Student: The target is methylated-DNA--protein-cysteine methyltransferase from Bacillota, possibly a single domain of it: MQQEWIDLVLAIVAEVPKGKVASYSQVARLAGYPRYARQVGWVLRRAESFGQFPCHRIVHADGRLVEGWQEQRALLEEEGVRFRLTDRVDMAYYQWKEGNR

The starting nanobody, numbered sequentially along its chain, is: QVQLVESGGGLVQPGGSLRLSCAASGFTSKKLLDAWFRQAPGKEREGVSWLSTSDGKTTYVDSVKDRFTISRHNANNTVYLQMNMLKPEDTAIYYCAALASSYPGGVRYLKLYWGQGTQVTVSS

Tutor: All the structures and binding effects we discuss are predicted by computation, and none is measured in a laboratory.

Student: The first candidate is T59A, in the binder's CDR2 loop, where Thr59 rests against the target's Tyr33. What happens?

Tutor: Predicted binding is essentially unchanged, so the starting design remains our template, the best design so far. Ala59 only grazes Tyr33, which suggests that the threonine's contact is worth little.

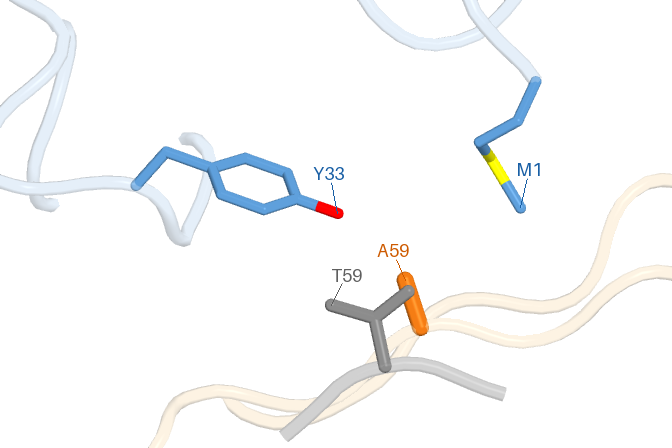
T59A beside target Met1 and Tyr33, with the old side chain gray, the new one orange and target residues blue. Only one of the repeated predictions is pictured each time, with dashes for its possible hydrogen bonds; the discussion ignores those that don't recur across predictions.

Student: What about T59G, which removes that same side chain from target Tyr33 altogether?

Tutor: Predicted binding is improved, and this becomes the template. Gly59 hardly reaches Tyr33, but contacts shift elsewhere. Binder Leu33 meets target Glu4, binder Asp62 forms a salt bridge with target Arg35, and binder Trp50 trades target Ala31 and Gly32 for Gln2. Glycine's tiny size or flexible backbone may let the binder settle differently.

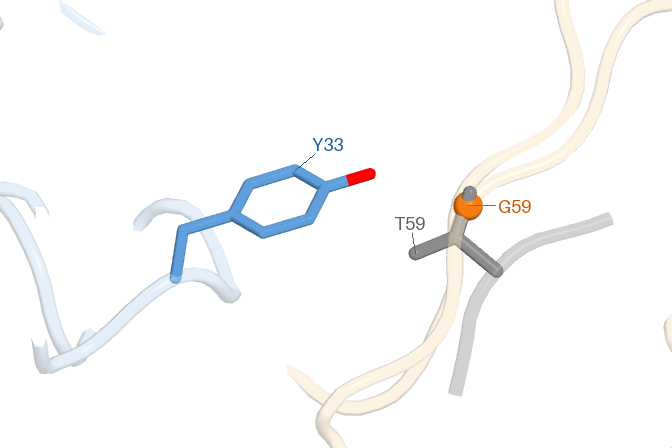
T59G, with target Tyr33.

Student: Also in CDR2, Ser54 hydrogen-bonds to target Glu4. How does S54L fare?

Tutor: It is a much poorer predicted binder. Leu54 just brushes Glu4, and binder Trp50 loses target Gln2, although binder Arg45 gains a backbone hydrogen bond to target Arg29. The likely cost is putting a greasy side chain where a hydroxyl serves a carboxylate.

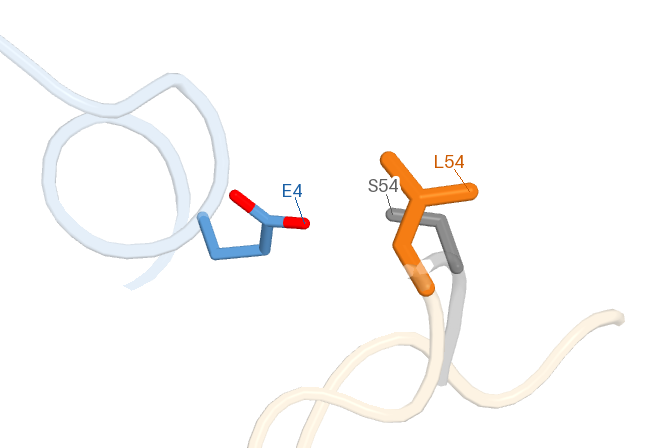
S54L, with target Glu4.

Student: In CDR3, Arg108 makes a salt bridge with target Asp7. What does R108Y do?

Tutor: It is expected to hurt. Tyr108 lies against Asp7 and hydrogen-bonds to it, but a neutral hydroxyl is probably an incomplete substitute for a positive charge.

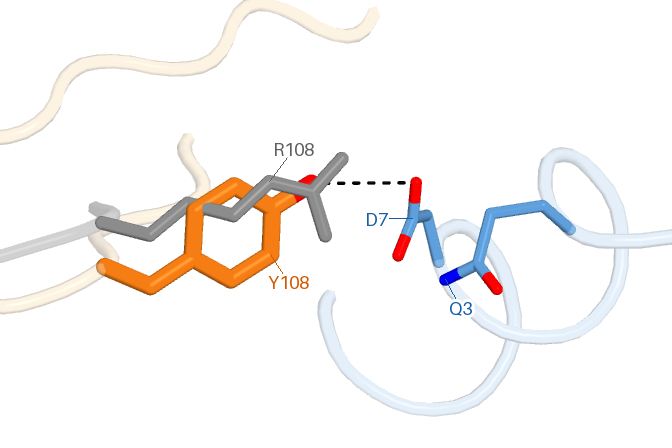
R108Y, with target Gln3 and Asp7.

Student: Ser52 in CDR2 touches target Glu4 and hydrogen-bonds to it. And with S52R?

Tutor: Predicted binding is far weaker. The complex has no reliable predicted arrangement, so I cannot describe new contacts. Arginine complements glutamate in charge, but it may be too long for a spot that serine fits.

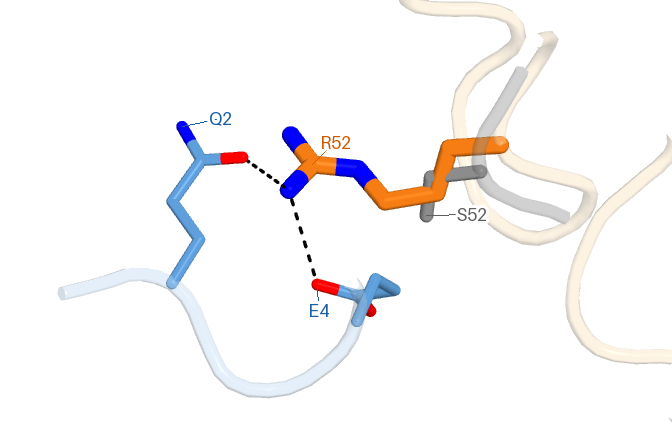
S52R, with target Gln2 and Glu4.

Student: A100L changes a CDR3 alanine that has no lasting contact with the target. Does it matter?

Tutor: This candidate scores above the template and takes its place, carrying Gly59 along. Leu100 has no consistent target contact either, so the contacts do not explain the gain. An effect on the loop's shape is possible, but that is a guess.

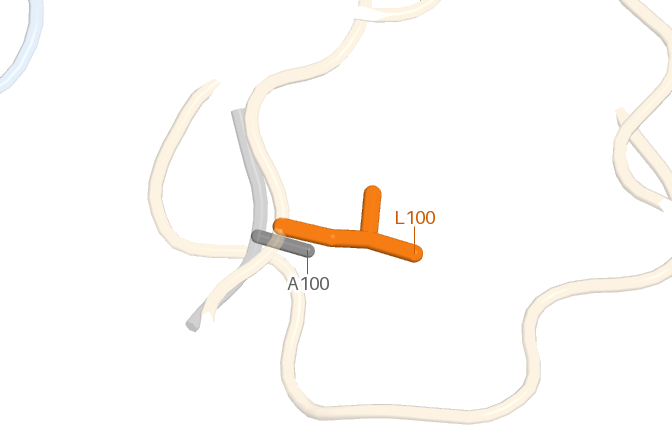
A100L, with no target residue near enough to draw.

Student: Lys30 in CDR1 also has no regular partner on the target. What comes of K30I?

Tutor: Predicted binding is reduced. Ile30 stays clear of the target too. Binder Trp50 picks up target Tyr33, but binder Val61 loses target Pro34, and binder Trp114 loses its hydrogen bond to target Glu15. Any effect of the replacement seems indirect.

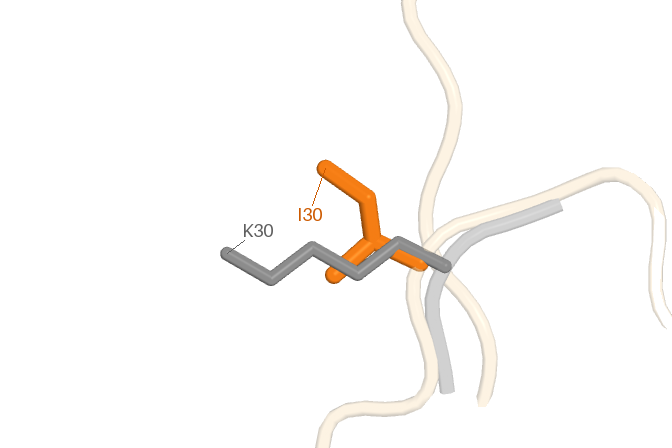
K30I, with no target residue within drawing range.

Student: The template's Gly59 only skims target Tyr33. What if G59T restores the threonine, now with Leu100 present?

Tutor: It scores far below the template. Thr59 makes little contact with Tyr33, binder Trp50 returns to target Ala31 and Gly32, and binder Val61 leaves target Pro34. Trp50's return supports the idea that position 59 influences how this face of the binder sits.

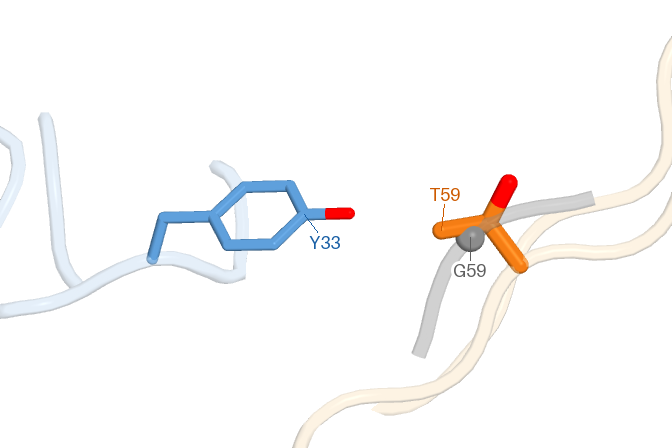
G59T, with target Tyr33.

Student: Leu112 in CDR3 nestles against target Leu8. What is the prediction for L112K?

Tutor: A large drop in predicted binding, with no trustworthy placement of the binder. Two leucines make a hydrophobic contact, and burying a charged lysine there would plausibly be costly, even with target Glu15 nearby.

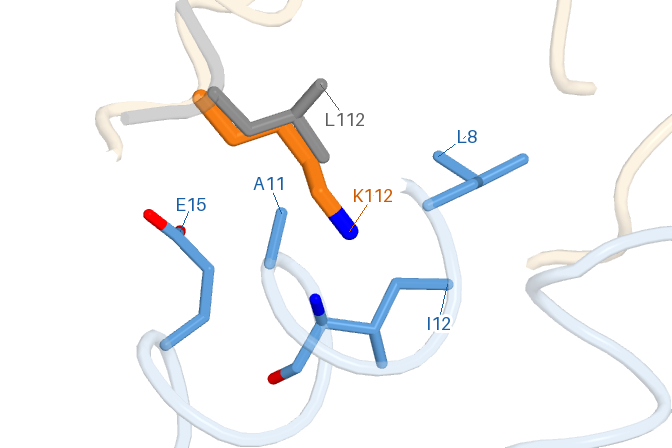
L112K laid onto the template's pose, with target Leu8, Ala11, Ile12 and Glu15.

Student: How about T58A, at a CDR2 threonine that does not consistently touch the target?

Tutor: That replacement is expected to hurt. Ala58 makes no stable contact either, so the interface offers no explanation. Threonine suits extended strands and might help support the loop.

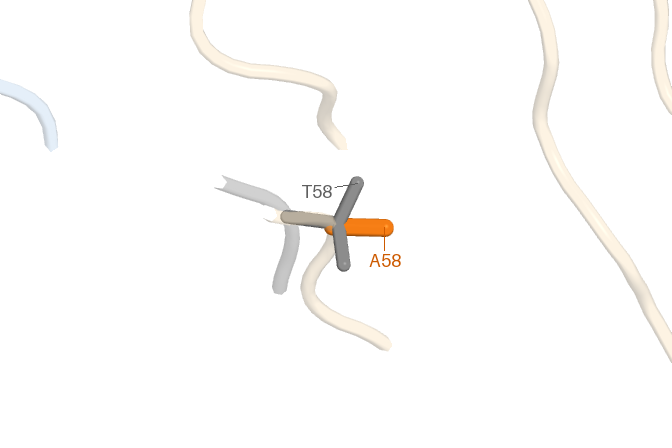
T58A, with no target residue close enough to show.

Student: Leu32 in CDR1 leans on target Asp7. Where does L32F land?

Tutor: Far below the template in predicted binding. Phe32 touches both Glu4 and Asp7 on the target, and binder Leu110 reaches target Ala11, but the bond from binder Trp114 to target Glu15 disappears. The ring may be bulky enough to nudge the binder out of position.

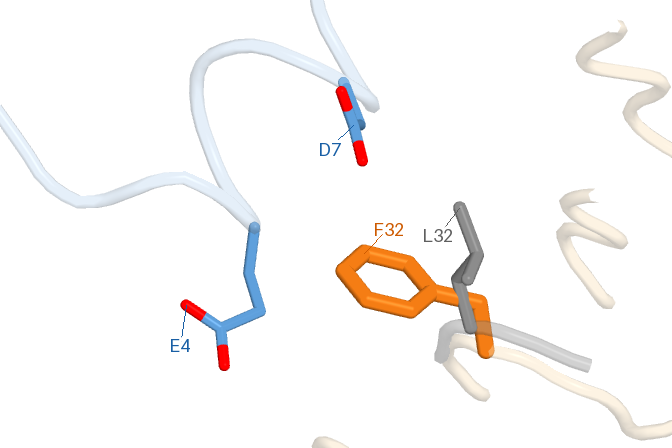
L32F, with target Glu4 and Asp7.

Student: Back to Gly59 and its faint contact with target Tyr33. What does G59R give?

Tutor: Predicted binding is sharply reduced. Arg59 lies along Tyr33 and hydrogen-bonds to it, while binder Trp50 gains target Leu8. Those contacts look attractive, but among the residues tried here glycine does best, so room or backbone freedom probably matters more than gripping Tyr33.

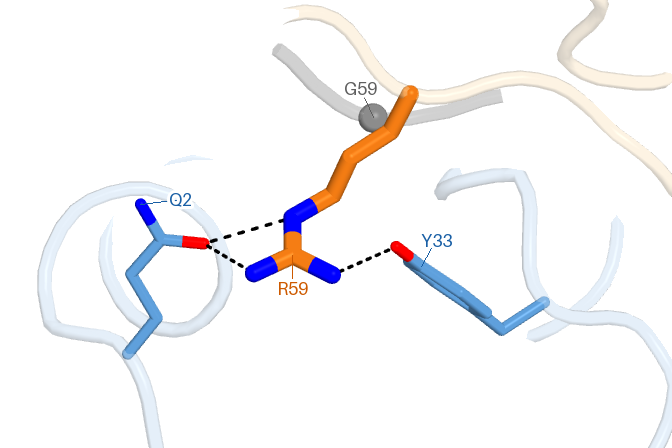
G59R, with target Gln2 and Tyr33.

Student: R108H replaces the arginine paired with target Asp7. How does histidine do?

Tutor: It makes a much poorer predicted binder. His108 loses the salt bridge and only glances off target Phe50, and binder Trp114 no longer bonds to target Glu15. Histidine is shorter and mostly neutral. Together with the tyrosine result, this suggests that Asp7 favors a long, positive partner.

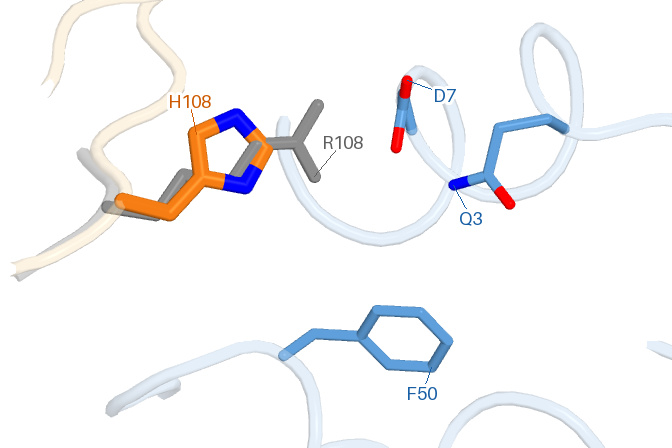
R108H, with target Gln3, Asp7 and Phe50.

Student: Asp55 in CDR2 sits close to target Glu4, both negatively charged. What follows from D55S?

Tutor: Predicted binding is stronger, and Ser55 joins Gly59 and Leu100 in the template. The serine hydrogen-bonds to Glu4. Binder Leu110 also gains target Ala11, while binder Val61 loses target Pro34. The likely benefit is that a repulsion gives way to a hydrogen bond.

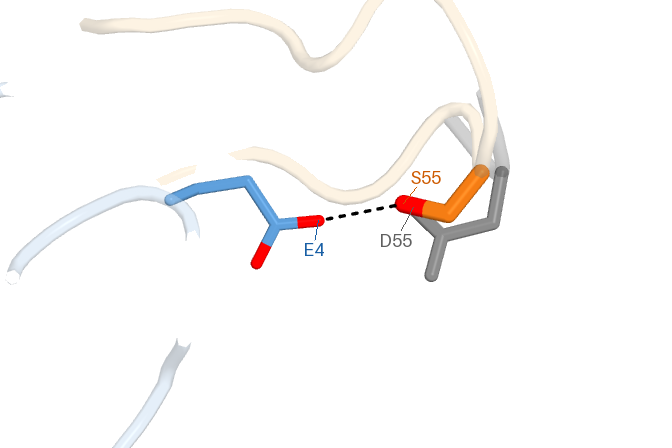
D55S, with target Glu4.

Student: Leu110 in CDR3 now contacts target Asp7, Ala11 and Phe53. What about L110F?

Tutor: It scores below the template. Phe110 keeps those partners and adds target Leu10, yet the hydrogen bond between binder Trp114 and target Glu15 is lost. As at position 32, a larger ring may gain local contact at the expense of the overall fit.

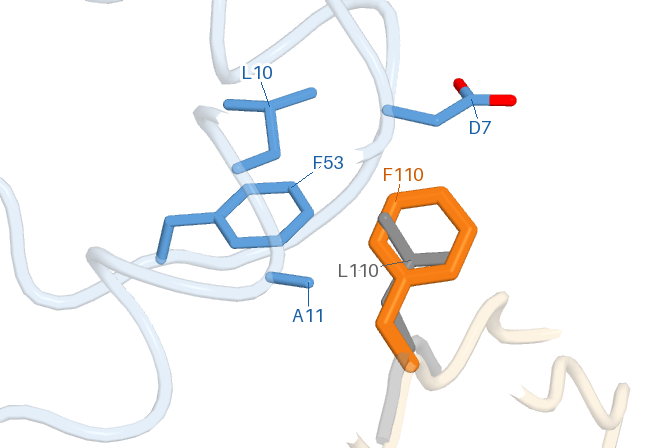
L110F, with target Asp7, Leu10, Ala11 and Phe53.

Student: The binder's Leu33, in CDR1, sits against target Glu4. Is L33Y expected to help or hurt?

Tutor: To hurt, and by a lot. The new tyrosine touches target Glu4 and Asp7 and hydrogen-bonds to Asp7. However, binder Leu32 loses Asp7, binder Trp50 loses target Gln2, and binder Ser52 loses its bond to Glu4. The tyrosine seems to crowd out its neighbors.

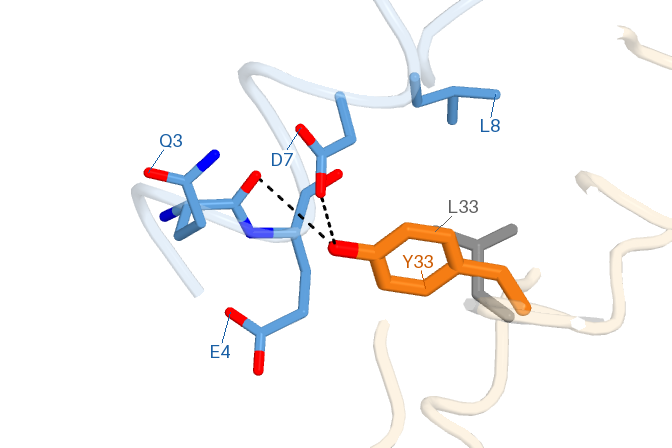
L33Y, with target Gln3, Glu4, Asp7 and Leu8.

Student: Tyr109 in CDR3 has no persistent contact with the target. What happens with Y109R?

Tutor: Predicted binding stays about level, and the template keeps its tyrosine. Arg109 finds no lasting partner either, which may be why such a different side chain is tolerated.

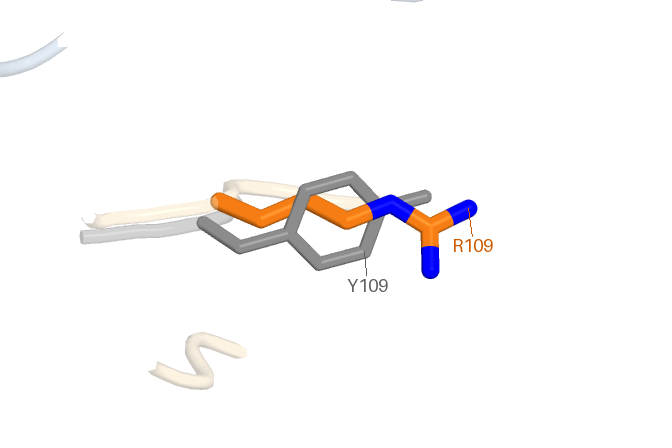
Y109R, with no target residue near enough to appear.

Student: And K30R, at the CDR1 lysine that stays off the target?

Tutor: Predicted binding is effectively unchanged, so Lys30 stays. Arg30 also remains out of contact. Since isoleucine scores lower and arginine holds level, this position may prefer a polar or positive side chain, though no contact shows why.

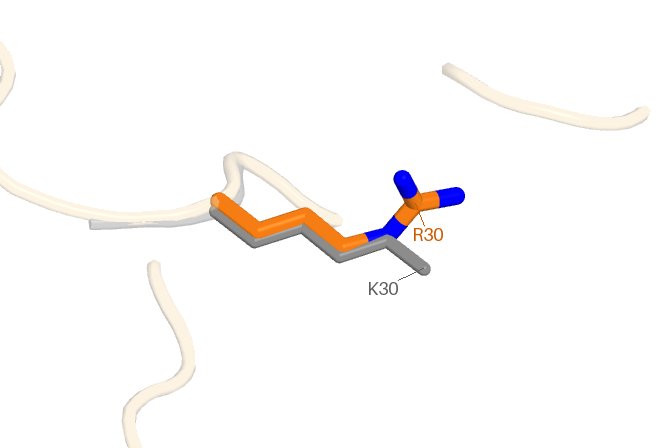
K30R, with no target residue close enough to draw.

Student: Which design comes out best overall?

Tutor: The one with D55S+T59G+A100L. Its predicted binding is far stronger than the starting design's, and its interface is modelled with confidence.

Its sequence is: QVQLVESGGGLVQPGGSLRLSCAASGFTSKKLLDAWFRQAPGKEREGVSWLSTSSGKTGYVDSVKDRFTISRHNANNTVYLQMNMLKPEDTAIYYCAALLSSYPGGVRYLKLYWGQGTQVTVSS

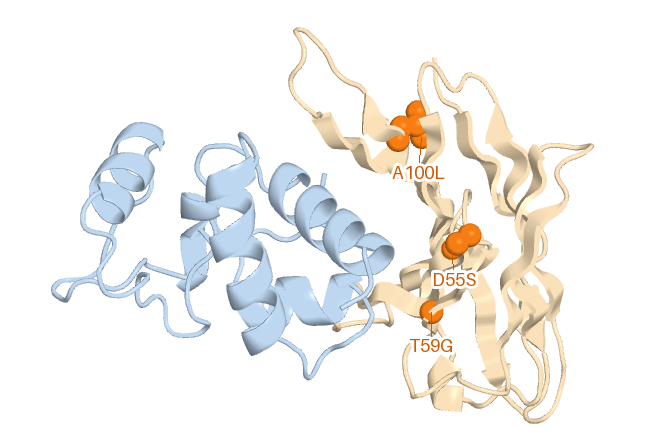
The whole final complex, with the target pale blue, the binder pale orange and the side chains that differ from the start as orange spheres.

Student: So what does this target want from a binder?

Tutor: The predictions center on the target helix that carries Glu4, Asp7, Leu8, Ala11 and Glu15. Near Glu4 they favor small hydrogen-bond donors, the binder's Ser52 and Ser55. Serine also beats leucine at binder position 54, although its own bond is not evident in the final model. Asp7 favors a salt bridge with binder Arg108.

Along that helix, the predictions favor leucine at binder positions 32, 33, 110 and 112, with Leu112 covering target Leu8. Target Glu15 pairs with binder Lys111 and Trp114, and the Trp114 bond is missing from several poorer candidates. The binder's Leu99 and Trp50 add contacts, and its framework residues Phe37, Arg45, Glu46 and Gly47 meet target Arg29 and Leu30, but none of these is tested by a replacement. Glycine is favored at binder position 59, and leucine at 100 for reasons the contacts do not reveal.

The predictions argue against a negative charge or a bulky side chain beside target Glu4, a charge against target Leu8, and aromatic rings in place of the binder's Leu32, Leu33 or Leu110. They favor preserving the fit of the whole interface over adding contacts at a single residue.